# Substitutions in an antibody Fv modelled against a TonB C-terminal domain-containing protein

The starting design was an antibody Fv modelled across a loop and a neighbouring helix of its target, a TonB C-terminal domain-containing protein from Sphingomonadales.

Target sequence: MFFTSLLALAAAQTAPAAAPETLITVSVQKLPAAYKQAPVVRLEFNNTGAVIKCDIEKPSGSPGIDKVACQQAVQVKLDVVDNVAPAPRSAIIAFNTEPAQ

Starting design: VH: EVQLVQSGAEVKKPGESLKISCKGSGYTFTKYWIAWVRQMPGKGLEWMGMIDPDDSLKRYSPSFQGQVTISADKSITTAYLQWSSLKASDTAMYYCARFGGDEPGGLDYWGQGTLVTVSS VL: DIVMTQTPLSSPVTLGQPASISCRSSQSLDDEYFDAELSWLQQRPGQPPRLLIYKVSNRASGVPDRFSGSGAGTDFTLKISRVEAEDVGVYYCMQDLYGPSTFGGGTKVEIK

Residues are numbered sequentially along each chain. In CDR-H2, VH Asp52 and Asp55 formed salt bridges with target Lys36, VH Leu57 lay against that lysine, and VH Arg59 hydrogen-bonded to the backbone of target Ala33 and Tyr35. VH Trp33, Met50 and Phe99 covered the target's Ala33–Ala34 segment, while VH Asp102 and Glu103 met target Pro63.

VL Tyr33 and Phe34 rested on a hydrophobic patch that included target Val26, Val28, Ile65 and Val68. VL Gln27 and Tyr98 contacted target Lys30, and VL Leu97 touched target Pro32 and shared a main-chain hydrogen bond with target Ala33.

All structures and effects of substitutions were inferred from computational predictions, and none was measured.

## Trial 1: VH R59M

Placed in the starting design, VH R59M was predicted to be strongly unfavourable to binding. The arginine had hydrogen-bonded to the backbone of target Ala33 and Tyr35, and the variant could not be placed reliably on the target. Methionine is also long and flexible, but its side chain cannot donate hydrogen bonds, suggesting that these bonds helped hold the target loop in position.

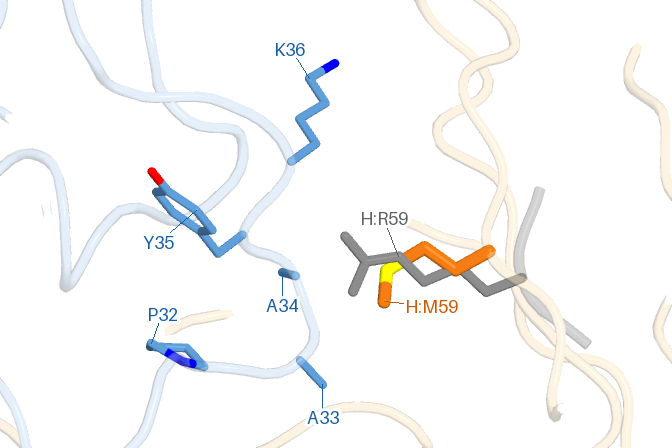
VH R59M beside target Pro32 to Lys36, with the old side chain in gray, the new one in orange and target residues in blue. Throughout, dashed lines are the polar contacts of just the one model drawn; only those that persist from model to model count as bonds in the text.

## Trial 2: VL S101H

Predicted affinity increased over the starting design after VL S101H, and the substitution was kept. The serine had made no consistent target contact, and the histidine only grazed target Ala33. Elsewhere, VH Met50 gained contact with target Ala34 and VH Asp55 settled against target Lys36. VH Asp102 exchanged its hydrogen bonds to target Ser62 and Gly64 for a salt bridge with Lys67. The benefit may therefore have been indirect.

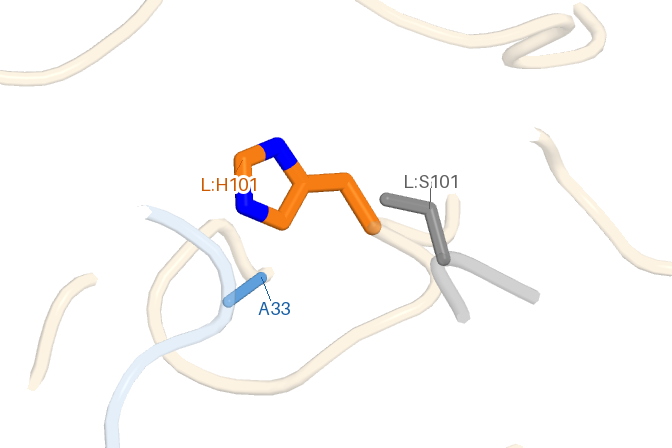
VL S101H shown with target Ala33.

## Trial 3: VH D52R

Next to the best design so far, the VH D52R variant was predicted to bind far worse and was discarded. The aspartate had formed a salt bridge with target Lys36, whereas arginine gave no dependable binding mode. A longer, positively charged side chain would be expected to repel the lysine and crowd its surroundings.

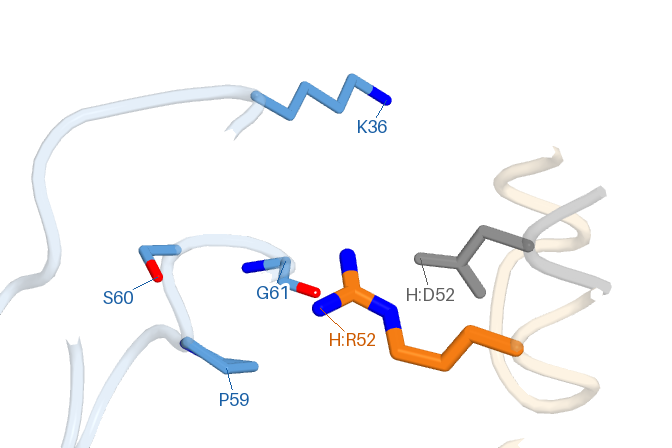
VH D52R shown with target Lys36, Pro59, Ser60 and Gly61.

## Trial 4: VH D55Y

The computed effect of VH D55Y on affinity was highly detrimental, so the aspartate stayed. It had both touched target Lys36 and paired with its charge, and the position of the tyrosine variant on the target was uncertain. A bulky, neutral ring was apparently no replacement for a carboxylate here.

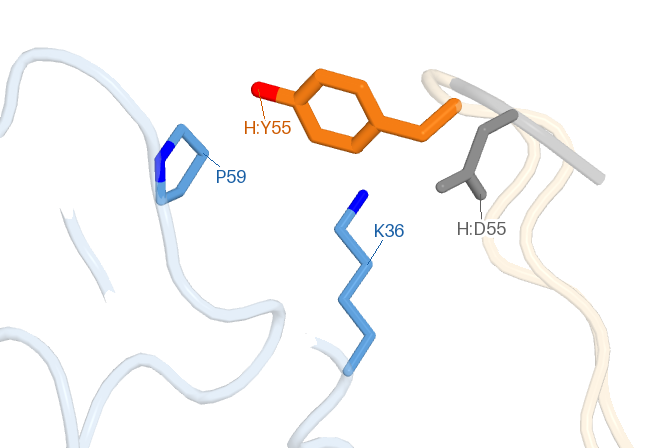
VH D55Y shown with target Lys36 and Pro59.

## Trial 5: VH L57D and VL F34I

Introduced together into the best design so far, VH L57D and VL F34I were predicted to favour binding, and both were carried forward. VH Asp57 lay against target Lys36 as the leucine had, adding negative charge near the lysine, though without a modelled salt bridge. The smaller VL Ile34 kept the phenylalanine's contacts with target Val28, Pro32 and Ile65 but gave up Gly64 and Val68.

VL Asp31 also gained a hydrogen bond to the backbone of target Gln29, while packing was lost between VH Asp55 and target Lys36 and between VL Tyr33 and target Val28. Better charge complementarity or a reseated CDR-L1 could explain the gain, but neither substitution was tested alone.

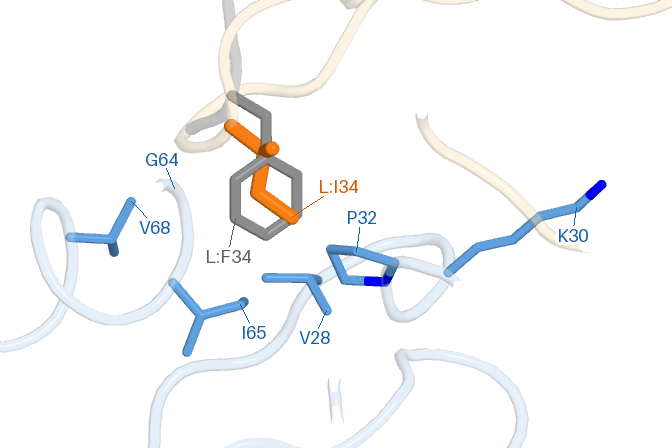
VL F34I shown with target Val28, Lys30, Pro32, Gly64, Ile65 and Val68.

## Trial 6: VH D52Y and VL Y98K

After VH D52Y and VL Y98K, modelled affinity fell below that of the best design so far, and neither was kept. VH Tyr52 touched target Lys36 but could not preserve the salt bridge. VL Tyr98 had rested on target Lys30 and Leu31, whereas its lysine replacement only brushed target Ala33.

The Fv shifted, bringing VH Trp33 and Phe99 into new contacts around target Ala34. VH Met50 parted from target Ala33, and VH Arg59 lost its bond to target Tyr35. The missing charge pair and the missing aromatic packing may both have contributed.

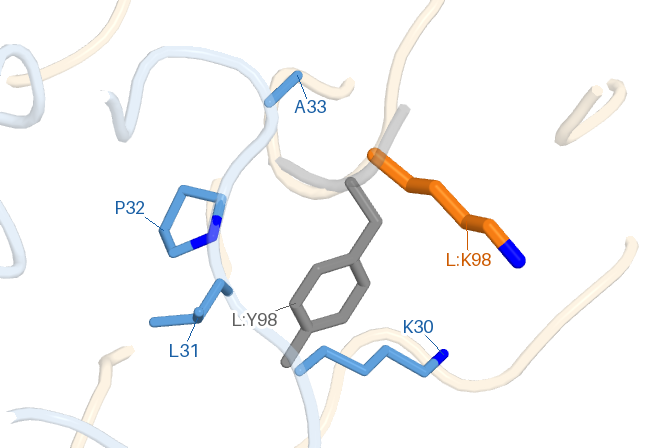
VL Y98K shown with target Lys30, Leu31, Pro32 and Ala33.

## Trial 7: VL D31W

The VL D31W variant was expected to bind much more weakly than the best design so far and was set aside. The aspartate had sat against target Val28 and hydrogen-bonded to the backbone of Gln29. With tryptophan, no reliable complex emerged. The large indole probably could not fit where a short polar side chain had approached the target's main chain.

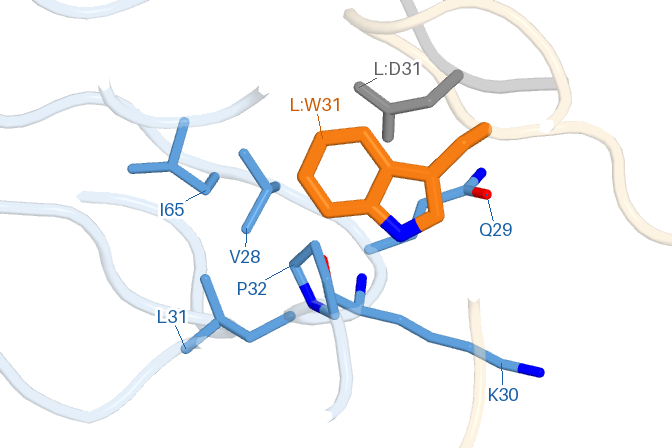
VL D31W shown with target Val28 to Pro32 and Ile65.

## Trial 8: VH D102Y

VH D102Y had a detrimental effect on predicted affinity, leaving the best design so far unchanged. The aspartate's salt bridge with target Lys67 gave way to tyrosine packing against target Pro63 and Gly64. Aromatic contact at the start of this helix seemingly did not compensate for the loss of a small acidic group.

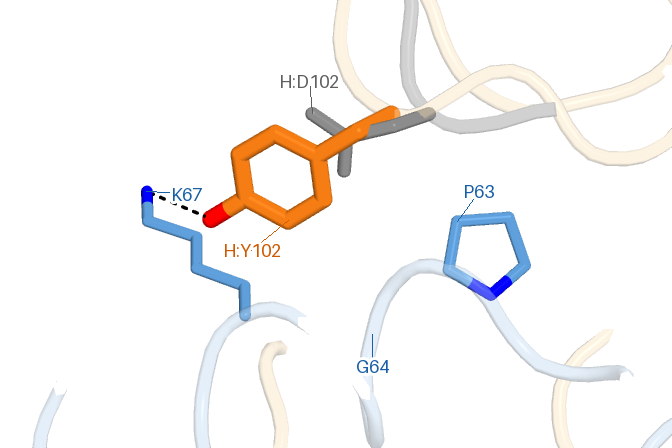
VH D102Y shown with target Pro63, Gly64 and Lys67.

## Trial 9: VH M50W

In the best design so far, VH M50W was modelled as very unfavourable to binding and was not retained. The methionine had fitted against target Ala33 and Ala34, and the variant had no well-defined placement. Such small residues let the target backbone come close, probably leaving room for a flexible methionine but too little for a rigid indole.

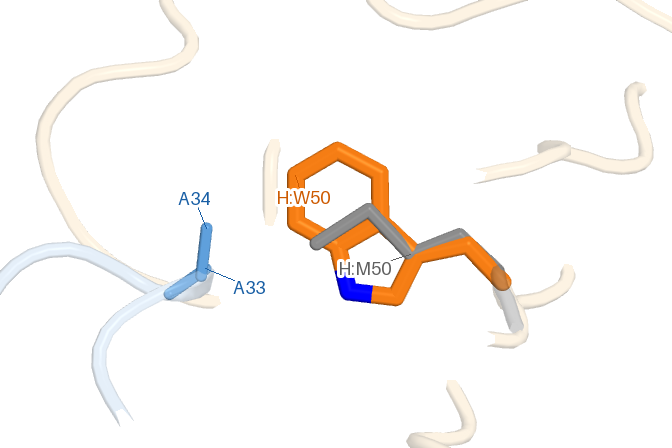
VH M50W laid onto the earlier design's pose, with target Ala33 and Ala34.

## Trial 10: VH G101L

With the best design so far as reference, computed affinity rose after VH G101L, which was carried forward. The glycine had scarcely reached target Pro63. Leucine contacted both Ala34 in the target loop and Pro63 in the helix, and neighbouring VH Asp102 regained contact with that proline. The new side chain plausibly filled a nonpolar gap between these parts of the site.

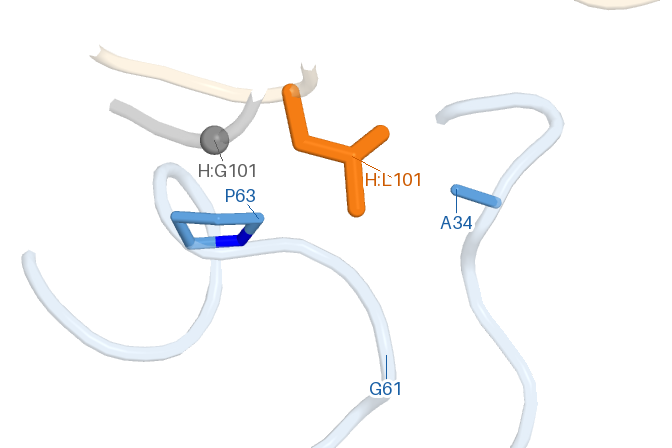
VH G101L shown with target Ala34, Gly61 and Pro63.

## Trial 11: VH D102V

Compared with the best design so far, the VH D102V variant was predicted to bind far less well and was dropped. Aspartate and valine both lay against target Pro63, so the local contacts did not explain the result. Farther away, VL Asp31 lost its hydrogen bond to target Gln29, and VL Ile34 parted from target Val28. Together with trial 8, this suggested a preference for a small acidic residue, even though the salt bridge to target Lys67 was no longer evident before this substitution.

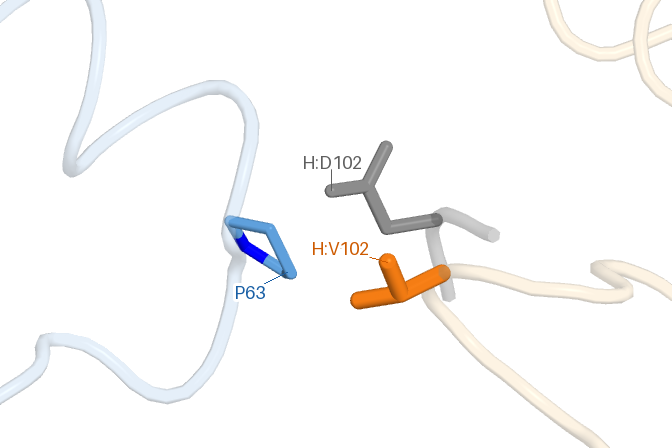
VH D102V shown with target Pro63.

## Trial 12: VH D52Y

The expected effect of VH D52Y alone on affinity was severely detrimental, and the best design so far stood. The aspartate had supplied packing and a salt bridge to target Lys36, and this time the tyrosine variant yielded no trustworthy arrangement. Tyrosine was thus unfavourable without VL Y98K, although the background now included VH Leu101. Like arginine, it added bulk and removed the negative charge, either of which could have mattered.

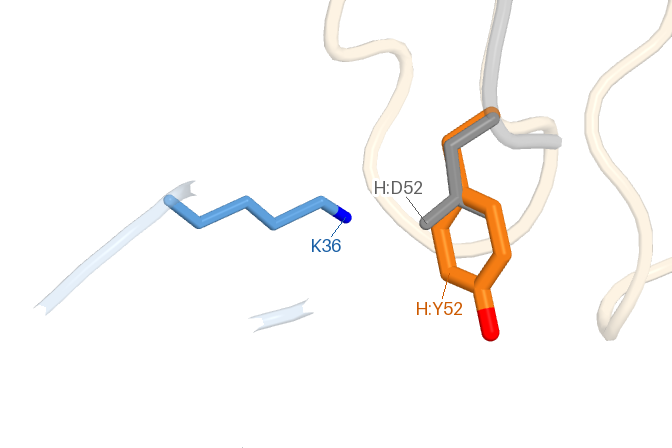
VH D52Y laid onto the earlier design's pose, with target Lys36.

## Trial 13: VL Y33D and VL Y98D

Added jointly to the best design so far, VL Y33D and VL Y98D were predicted to be highly unfavourable to binding, and both tyrosines were retained. VL Tyr33 had covered target Val26, Val68 and Gln72. Its replacement still touched Val68 and hydrogen-bonded to Gln72 but no longer reached Val26. VL Asp98 kept contact with target Lys30 but lost Leu31.

VH Leu101 also separated from target Ala34, and VL Leu97 lost its packing with target Pro32 and its main-chain bond to Ala33. Putting short charged groups against nonpolar surfaces probably loosened the wider interface, but the share of each substitution was unresolved.

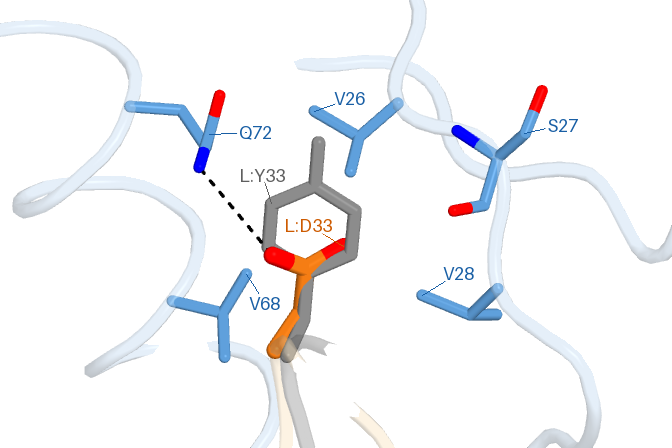
VL Y33D shown with target Val26, Ser27, Val28, Val68 and Gln72.

## Trial 14: VH D55Q

Following VH D55Q, predicted affinity dropped sharply from that of the best design so far, and the substitution was rejected. The aspartate had been salt-bridged to target Lys36, while the variant could not be positioned with confidence. Glutamine is polar but longer and uncharged. As tyrosine had fared similarly, hydrogen-bonding ability alone appeared insufficient here.

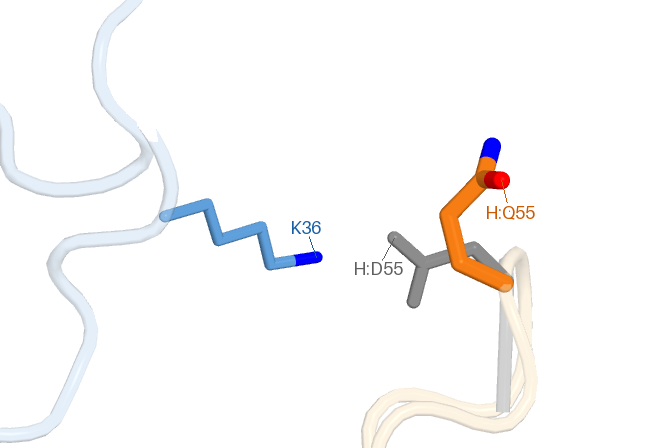
VH D55Q laid onto the earlier design's pose, with target Lys36.

## Trial 15: VH W33Q

The VH W33Q variant was computed to bind far worse than the best design so far and was not adopted. The tryptophan had lain across target Ala34 and Lys36, and glutamine left the binding mode unresolved. The broad indole face probably gave the alanine methyl group and the lysine's aliphatic stem a surface that a smaller, polar side chain could not provide.

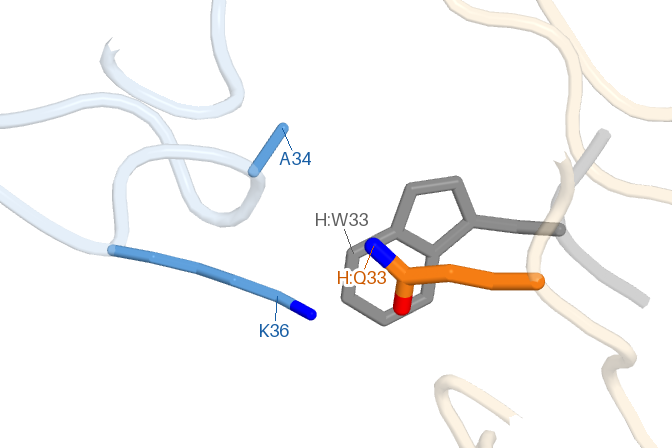
VH W33Q shown with target Ala34 and Lys36.

## The resulting design and the target's preferences

The best design overall came from trial 10 and carried VH L57D, VH G101L, VL F34I and VL S101H. It was predicted to bind far better than the starting design, although confidence in its modelled interface was only moderate.

Final design: VH: EVQLVQSGAEVKKPGESLKISCKGSGYTFTKYWIAWVRQMPGKGLEWMGMIDPDDSDKRYSPSFQGQVTISADKSITTAYLQWSSLKASDTAMYYCARFGLDEPGGLDYWGQGTLVTVSS VL: DIVMTQTPLSSPVTLGQPASISCRSSQSLDDEYIDAELSWLQQRPGQPPRLLIYKVSNRASGVPDRFSGSGAGTDFTLKISRVEAEDVGVYYCMQDLYGPHTFGGGTKVEIK

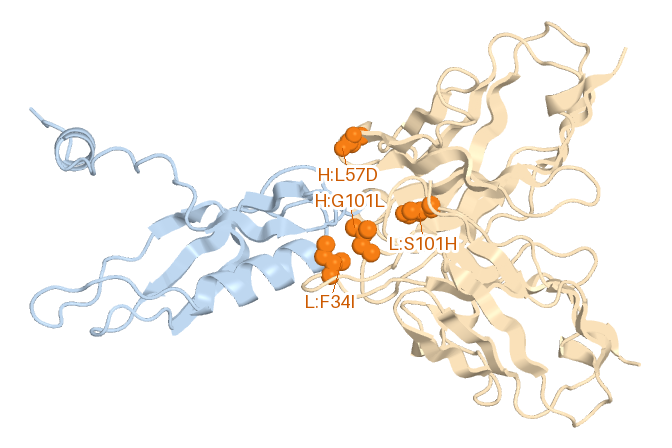
The whole final complex, with the target in pale blue, the binder in pale orange and side chains that differ from the start as orange spheres.

The predictions favoured a binder that surrounded target Lys36 with short acidic side chains at VH 52 and 55 and an aromatic face at VH 33, while VH Arg59 donated hydrogen bonds to the adjacent backbone. The target's Ala33–Ala34 segment and Pro63 suited medium-sized nonpolar residues at VH 50 and 101, with aspartate preferred at VH 102.

On the light chain, VL Asp31 and Leu97 bonded to the target backbone, and VL Tyr33, Ile34 and Tyr98 covered largely nonpolar surfaces. Support for VL Ile34 came only jointly with VH Asp57, and VL His101 seemed to help indirectly. The predictions argued against removing the charges at VH 52, 55, 59 or 102, placing tryptophan at VH 50 or VL 31, and exchanging VH Trp33, or VL Tyr33 and Tyr98 together, for smaller polar residues.